Biochemist: The target is BgtE-20079, from Blumeria graminis: MKSTTLASVTVFLSMSFLAHALTGYDCEGENVSHEVIMGQVNKSYDDRARQNPEDTFFTNSRSFRGVEFPFRVSGAPASQSTVLIYFNNGREVLNVYLITSGNRIMCSPVKEWS

The starting nanobody, numbered sequentially like the target, is: EVQLVESGGGLVQTGGSLRLSCTASGSLFDFYIIGWYRQVPGTQYELVAGIILFGDNKYEDSVKGRFTISRDNAKNTLYLQMNSLKPEDTGMYYCAGDDRSTRKDSWGQGTQVTVSS

Predicted starting complex, target first:
């Protein structure tokens, strides 16, 4: 893929860069690692493909699905918290939310070079 | 196991309105996304409008501004208000959702919408 805008040939790997640099999501101070997120996405995707291969999700590129899992928030003893992820049929993450007692926090992607 | 039952389809003239209803046998919160799909004959189903758990409603571009999705959680009922209907809105409309517990599609039987010129 190339961008001819500009002449900024130095950014010809921009999409790869973003995918390579993502380390997780920040949910108002709580970090949910990329590894954990993709583990849940991949498991949900693979389970759905095995259990219901005719789901319209697999044939409609604009379709998306959800997966949720329990997540313990630092310093929040007894409260149950849940991470909710929406993803598409290319296994791309669209949204990440942290749900705590009915509150919804929209999480932001975190990128690092290390 | 969750059952979805649609109603409200019918024949209407161009410019008219219809309201579709979809009642779930359980809570609407049992779905990661629930909404209305329509089928163009010979093609895949397309999401017309949907509600996700804790986000904004989703609409296909061609219906935005004309259709409104809503829900009554106490009645476990999803609605699609369709205004300014056009002949190209004709089709079979299905209520369907991504079940949180089974992660399978749940689909209604469909309701026909026919918009005459």
């Amino acid at each position: 893929m190339k961008s001819t805008t500009l002449a900024s040939v130095t950014v010809f790997l921009s999409m790869s860069f973003l995918a390579h640099a993502l380390t997780g999501y920040d949910c108002e101070g709580e970090n949910v690692s990329h590894e954990v997120i993709m583990g849940q996405v991949n498991k949900s995707y693979d389970d759905r493909a095995r259990q219901n291969p005719e789901d319209t999700f697999f044939t409609n590129s604009r379709s998306f699905r959800g997966v949720e899992f329990p997540f313990r928030v630092s310093g929040a003893p007894a409260s149950q918290s849940t991470v909710l992820i929406y993803f598409n049929n290319g296994r791309e993450v669209l949204n990440v939310y942290l749900i705590t007692s009915g509150n919804r926090i929209m999480c932001s992607p975190v990128k690092e070079w290390s | 196991e969750v059952q979805l039952v649609e109603s409200g389809g019918g024949l209407v003239q161009t410019g008219g309105s219809l309201r579709l209803s979809c009642t779930a046998s359980g809570s609407l919160f049992d779905f990661y996304i629930i909404g209305w799909y329509r089928q163009v004959p010979g093609t895949q189903y397309e999401l017309v409008a949907g509600i996700i758990l804790f986000g904004d409603n989703k609409y296909e571009d061609s219906v935005k501004g004309r259709f409104t999705i809503s829900r009554d959680n106490a009645k476990n009922t999803l609605y699609l208000q369709m205004n300014s209907l056009k002949p190209e809105d004709t089709g079979m409309y299905y209520c369907a959702g991504d079940d949180r517990s089974t992660r399978k599609d749940s689909w209604g039987q469909g309701t026909q919408v026919t918009v005459s010129s």

Structural biologist: All structures and binding effects here are computed rather than measured, so they may be mistaken.

Biochemist: The first step is Y32F + R103N. In CDR1, Y32 lies against target G66, V67, E68 and L84 and hydrogen-bonds to E68 and Y86. In CDR3, R103 contacts target R48 and forms a salt bridge with D47. What happens?

Structural biologist: The modelled interface improves, giving a new running best. F32 loses the E68 hydrogen bond but adds packing against Y86, while N103 only grazes target R48 and Q51. The hydroxyl and salt bridge seem dispensable, though neither mutation can be credited alone.

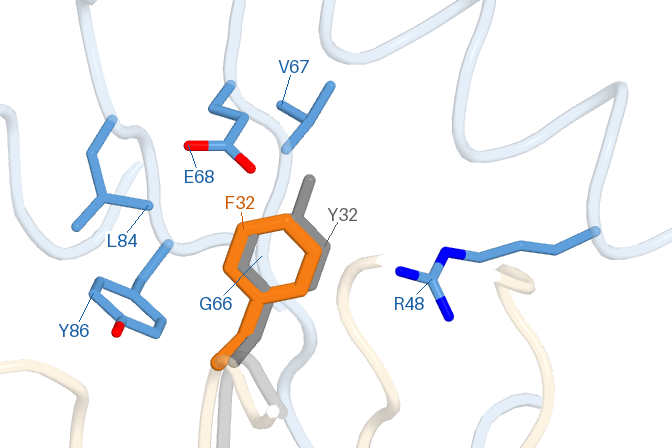
Y32F near target G66, V67, E68, L84 and Y86, with the old side chain gray, the new one orange and target residues blue. Throughout, dashed lines are the polar contacts of just the one model drawn; a bond that most other predictions lack is treated as absent in the text.

Biochemist: Next is F32P + L53I. F32 covers that patch, and L53 in CDR2 touches target L84 and makes a backbone hydrogen bond with Y86.

Structural biologist: This is predicted to weaken binding greatly, and no reliable pose emerges. Proline removes the aromatic ring and constrains the backbone, either of which could unseat CDR1.

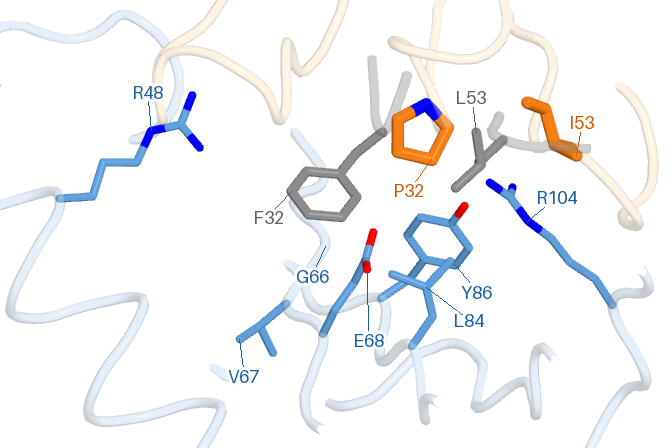
F32P + L53I near target G66, E68, L84 and Y86.

Biochemist: What about I33L + R100G? I33 in CDR1 rests on target F64, and R100 in CDR3 pairs with target E68.

Structural biologist: The pair is expected to hurt badly, leaving the nanobody's placement uncertain. Glycine cannot form the salt bridge, and leucine's different branching may suit F64 poorly.

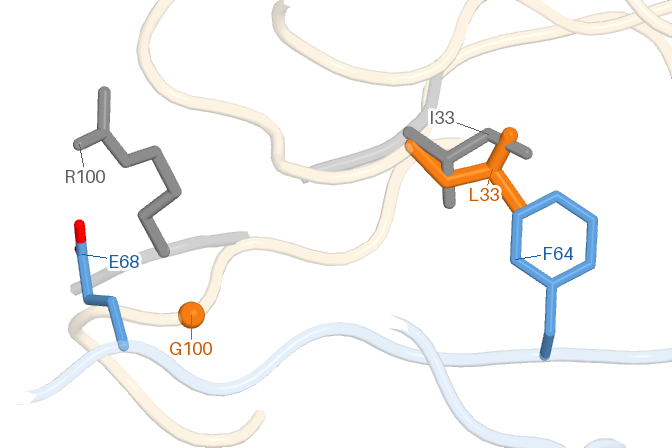
I33L + R100G laid onto the earlier pose, beside target F64 and E68.

Biochemist: D98K + D105S changes two CDR3 acids. D98 forms a salt bridge with target R48, touches R65 and hydrogen-bonds to the G66 backbone. D105 pairs with target R65 but sits near the like-charged D55.

Structural biologist: The change is predicted to be severely damaging, with no dependable pose. Removing both acids and bringing lysine toward two target arginines probably creates repulsion.

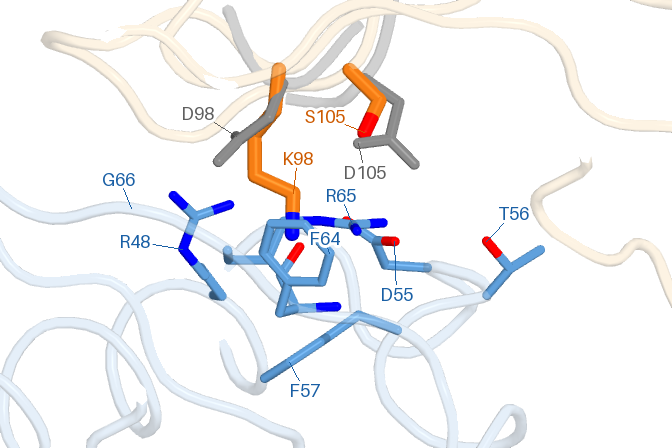
D98K + D105S laid onto the earlier pose, near target R48, D55, R65 and G66.

Biochemist: And F32V + L53I, at the residues touching target L84 and Y86?

Structural biologist: It is predicted to diminish binding sharply, and the complex is unresolved. Valine may be too small to span the patch beneath F32, although L53I could also contribute.

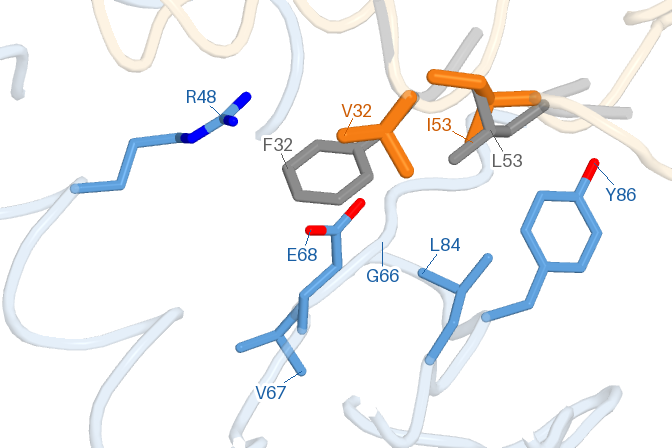
F32V + L53I near target G66, V67, L84 and Y86.

Biochemist: F32Y + K58E restores the tyrosine on that patch and reverses the charge of CDR2's K58, which leans on target F64.

Structural biologist: That is predicted to be tolerated, with little change, so the running best stays. Y32 regains its hydrogen bond to target E68, and E58 still touches F64. Either ring seems acceptable at 32, and charge may matter little at 58.

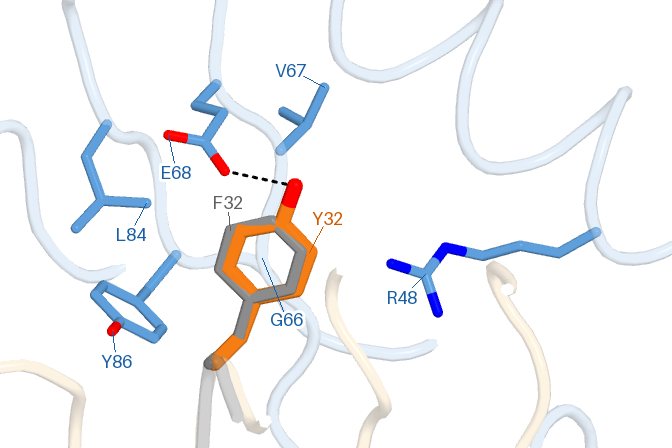
F32Y near target G66, V67, E68, L84 and Y86.

Biochemist: How does G55N + D98E fare? G55 in CDR2 just brushes target R104, while D98 engages R48, R65 and G66.

Structural biologist: The modelled interface deteriorates drastically, leaving no trustworthy pose. Keeping the charge at 98 is not enough for this pair, but without contacts the cause is unclear.

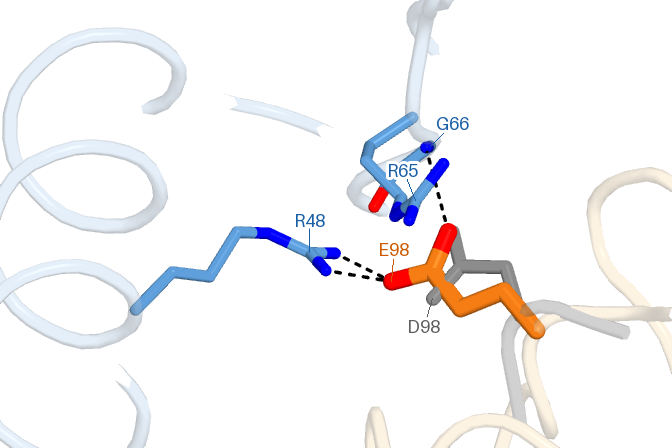
D98E near target R48, R65 and G66.

Biochemist: I52L + L53F keeps CDR2 hydrophobic. I52 sits against target F64 and Y86, and L53 against L84.

Structural biologist: This is expected to hurt. F53 keeps the leucine's contacts, but L52 loses F64, the pose shifts, and binder D105 loses its salt bridge to target R65. Isoleucine's shape may help it reach both rings.

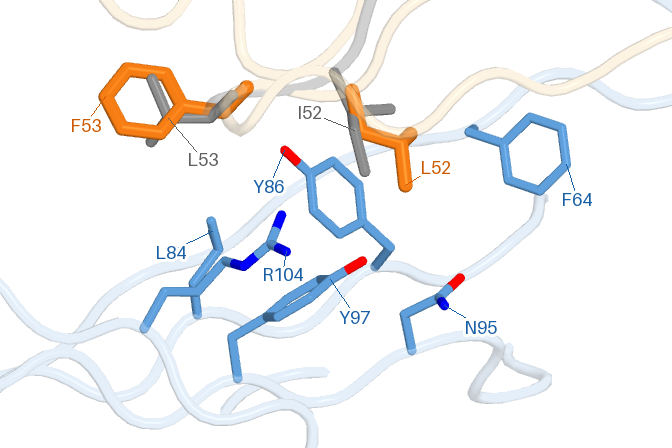
I52L + L53F near target F64, L84 and Y86.

Biochemist: Then comes L53P + F54N. L53 bonds to target Y86 through the backbone, and F54 lies over target I99 and R104, with a backbone hydrogen bond to the latter.

Structural biologist: A large loss of binding is predicted. P53 makes no lasting contact, and N54 scarcely reaches R104. Proline has no backbone NH to donate, and asparagine offers little hydrophobic surface, so both may loosen CDR2.

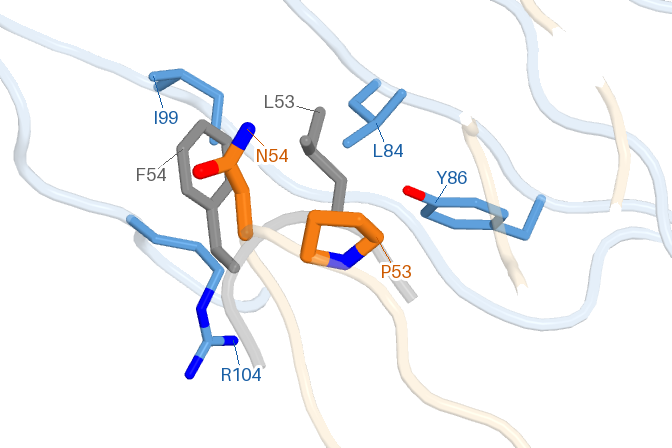
L53P + F54N near target L84, Y86, I99 and R104.

Biochemist: What of F32V + N103H? F32 spans target G66 to E68, L84 and Y86, while N103 skims R48 and Q51.

Structural biologist: It is predicted to be highly damaging, with no settled placement. Valine at 32 has now fared badly with two different partners, which points toward the missing ring.

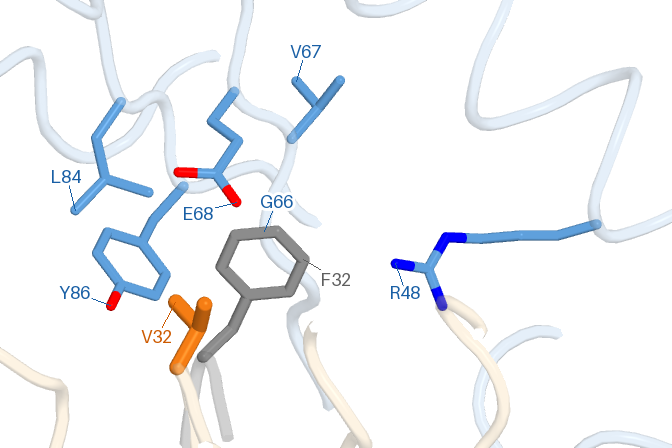
F32V laid onto the earlier pose, near target G66, E68, L84 and Y86.

Biochemist: G55P + D56E alters CDR2, where G55 grazes target R104 and D56 has no consistent contact.

Structural biologist: The modelled interface deteriorates greatly. P55 still grazes R104, and E56 gains a hydrogen bond to target Y97, so the contacts don't explain it. Proline may strain the turn.

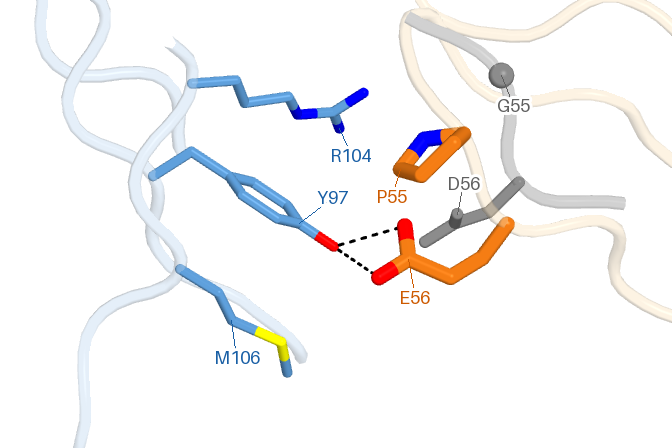
G55P + D56E near target Y97, R104 and M106.

Biochemist: Now I33L + R100Y, at the contacts with target F64 and E68?

Structural biologist: Binding is predicted to weaken severely, without a credible pose. Tyrosine cannot supply arginine's charge, but both R100 replacements so far come with I33L, so the blame cannot be divided.

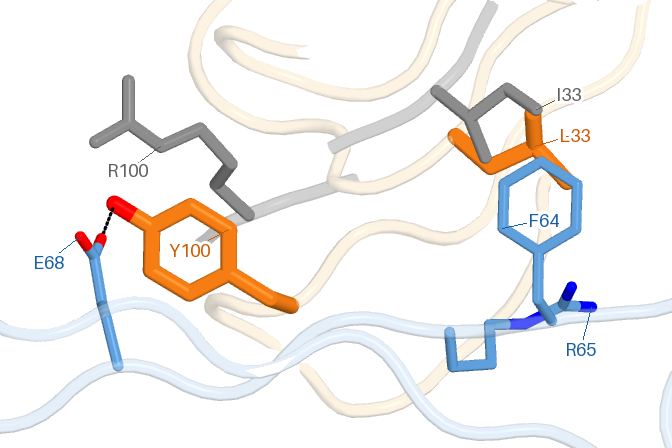
I33L + R100Y near target F64, R65 and E68.

Biochemist: Next is G55M + D98Q. G55 hardly meets target R104, and D98 has its R48 salt bridge, R65 contact and G66 hydrogen bond.

Structural biologist: This is predicted to boost binding and becomes the running best. M55 settles against target Y86 and Y97, although binder L53 leaves L84. Q98 gives up the salt bridge but keeps R65 and the G66 bond. Methionine's flexible, nonpolar chain plausibly suits the two rings, though its share of the gain is unknown.

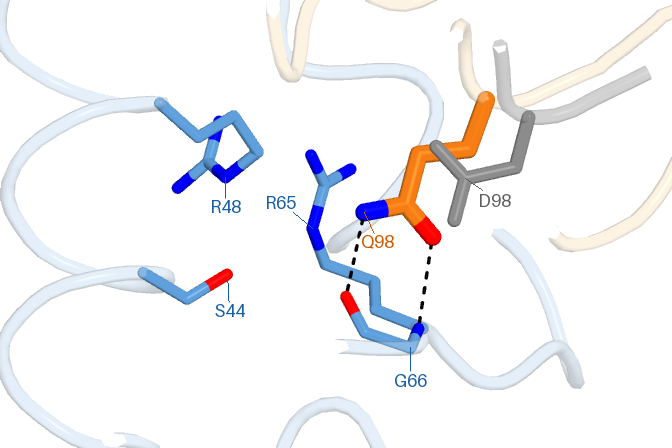
D98Q near target R48, R65 and G66.

Biochemist: What does D56Y + D105W do? Binder D56 has no stable contact, and D105 pairs with target R65 near D55.

Structural biologist: It is expected to hurt substantially, and the pose becomes unreliable. Tryptophan removes the salt bridge and may crowd this charged site, outweighing any relief from repulsion.

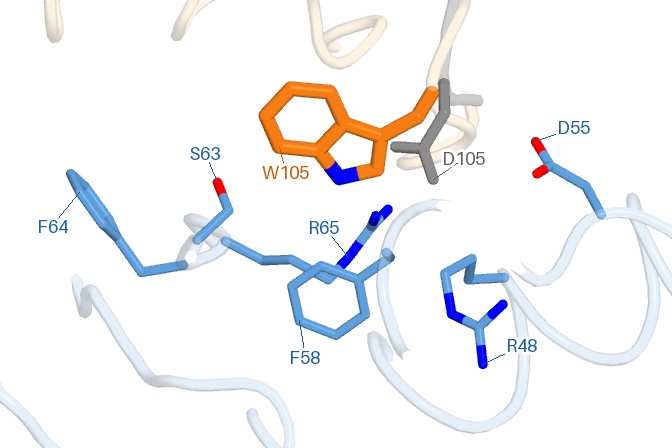
D105W laid onto the earlier pose, near target R48, D55 and R65.

Biochemist: In L28I + K104Y, CDR1's L28 makes no persistent contact, and CDR3's K104 rests against target Q51.

Structural biologist: The pair is predicted to be advantageous, so it joins the running best. I28 stays off the target and Y104 only brushes Q51, while binder F32 loses target V67 and F54 loses its bond to R104. The contacts don't account for the gain.

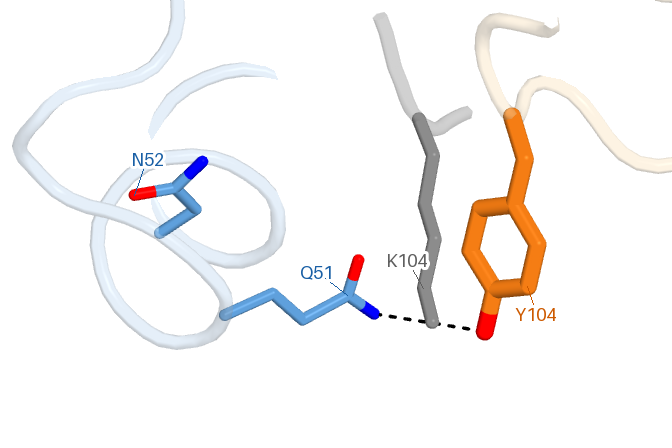
K104Y near target Q51 and N52.

Biochemist: How about I52P + R100H? I52 touches target F64 and Y86, and R100 pairs with E68.

Structural biologist: That is predicted to diminish binding heavily, with no convincing placement. Proline may distort CDR2, and the shorter, mostly neutral histidine is a poor substitute in a salt bridge.

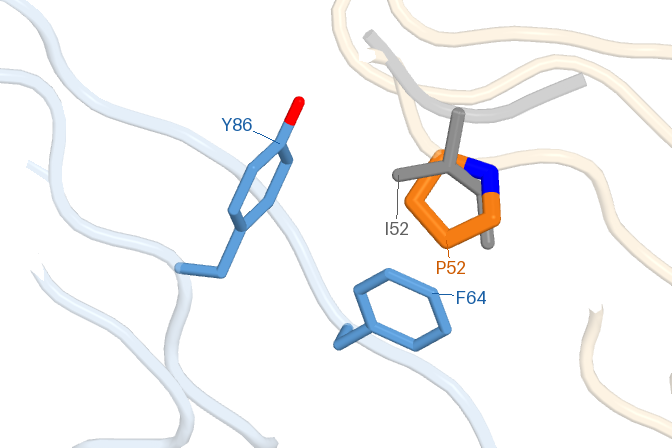
I52P beside target F64 and Y86.

Biochemist: I33E + L53V follows. I33 now touches both target F64 and Y86, and L53 has only its backbone bond to Y86.

Structural biologist: The modelled interface deteriorates markedly. V53 keeps that bond, but E33 loses Y86, and binder M55 loses target Y97. A charge beside these aromatic rings is probably costly.

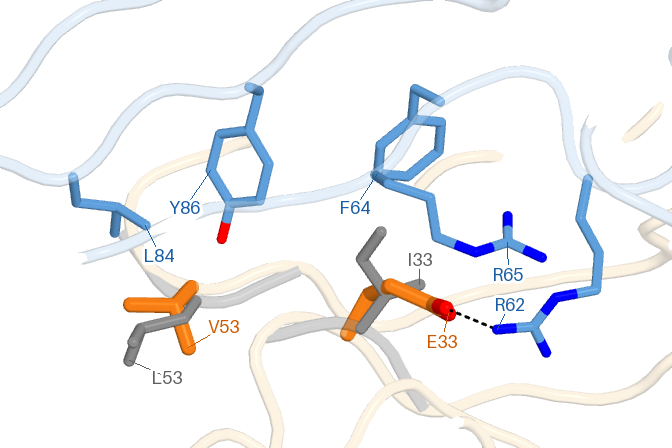
I33E + L53V near target F64, L84 and Y86.

Biochemist: And F32L + Y104H? F32 covers target G66, E68 and L84 and bonds to Y86, while Y104 skims Q51.

Structural biologist: This is predicted to weaken binding considerably. H104 still skims Q51, but L32 loses E68 and the Y86 bond, and framework Y45 and W107 leave target T56. Hydrophobicity without a ring seems insufficient at 32.

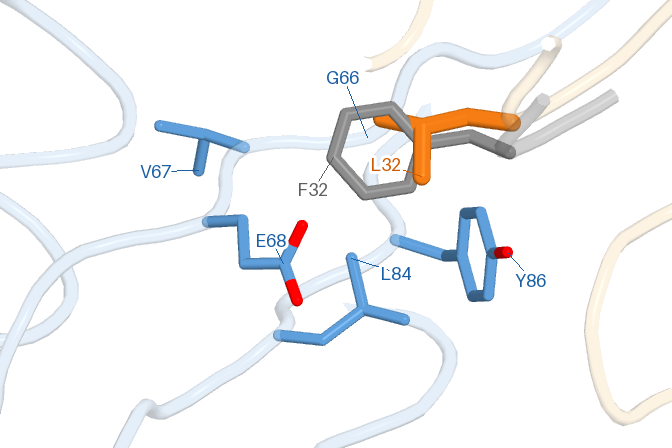
F32L near target G66, E68, L84 and Y86.

Biochemist: What about I33V + D56A? I33 meets target F64 and Y86, and binder D56 has no regular partner.

Structural biologist: It is expected to hurt. A56 remains unengaged, and V33 keeps F64 but loses Y86, suggesting that isoleucine's extra carbon provides useful reach.

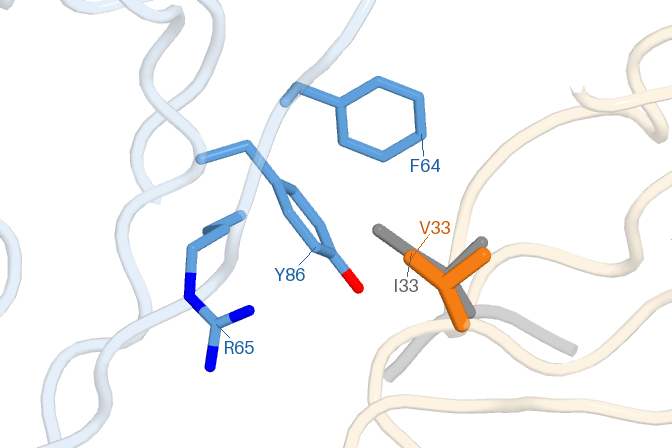
I33V near target F64, R65 and Y86.

Biochemist: Which design comes out best overall?

Structural biologist: The one carrying Y32F + R103N, G55M + D98Q and L28I + K104Y, which has a confidently modelled interface and is predicted to bind far better than the start: EVQLVESGGGLVQTGGSLRLSCTASGSIFDFFIIGWYRQVPGTQYELVAGIILFMDNKYEDSVKGRFTISRDNAKNTLYLQMNSLKPEDTGMYYCAGQDRSTNYDSWGQGTQVTVSS

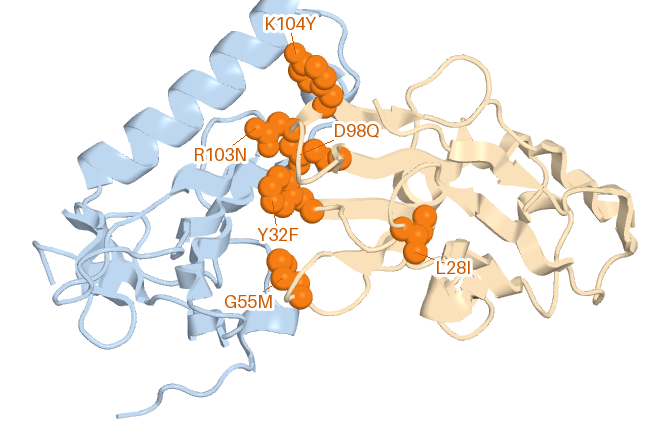
The final complex, with the target pale blue, the binder pale orange and side chains that differ from the start as orange spheres.

Biochemist: So what does this target want from a binder?

Structural biologist: The predictions favor hydrophobic cover for its strands, with polar contacts alongside. That means an aromatic ring at binder position 32 over target G66, E68 and L84, and isoleucines at 33 and 52 against F64 and Y86. L53 bonds to Y86 through the backbone, F54 covers L84, Y97, I99 and R104, and M55 meets Y86, N95 and Y97.

In CDR3, they favor glutamine at 98 bonding to the target G66 backbone, arginine at 100 opposite E68, and aspartate at 105 between R48 and R65. Framework residues 44 to 46 and W107 extend the interface to target N60 and T56.

They disfavor prolines in the contacting loops, nonaromatic residues at 32, a shorter or charged residue at 33, lysine facing the target's arginines, and losing the charges at 100 or 105. Since every step pairs two mutations, each single-position preference remains an inference.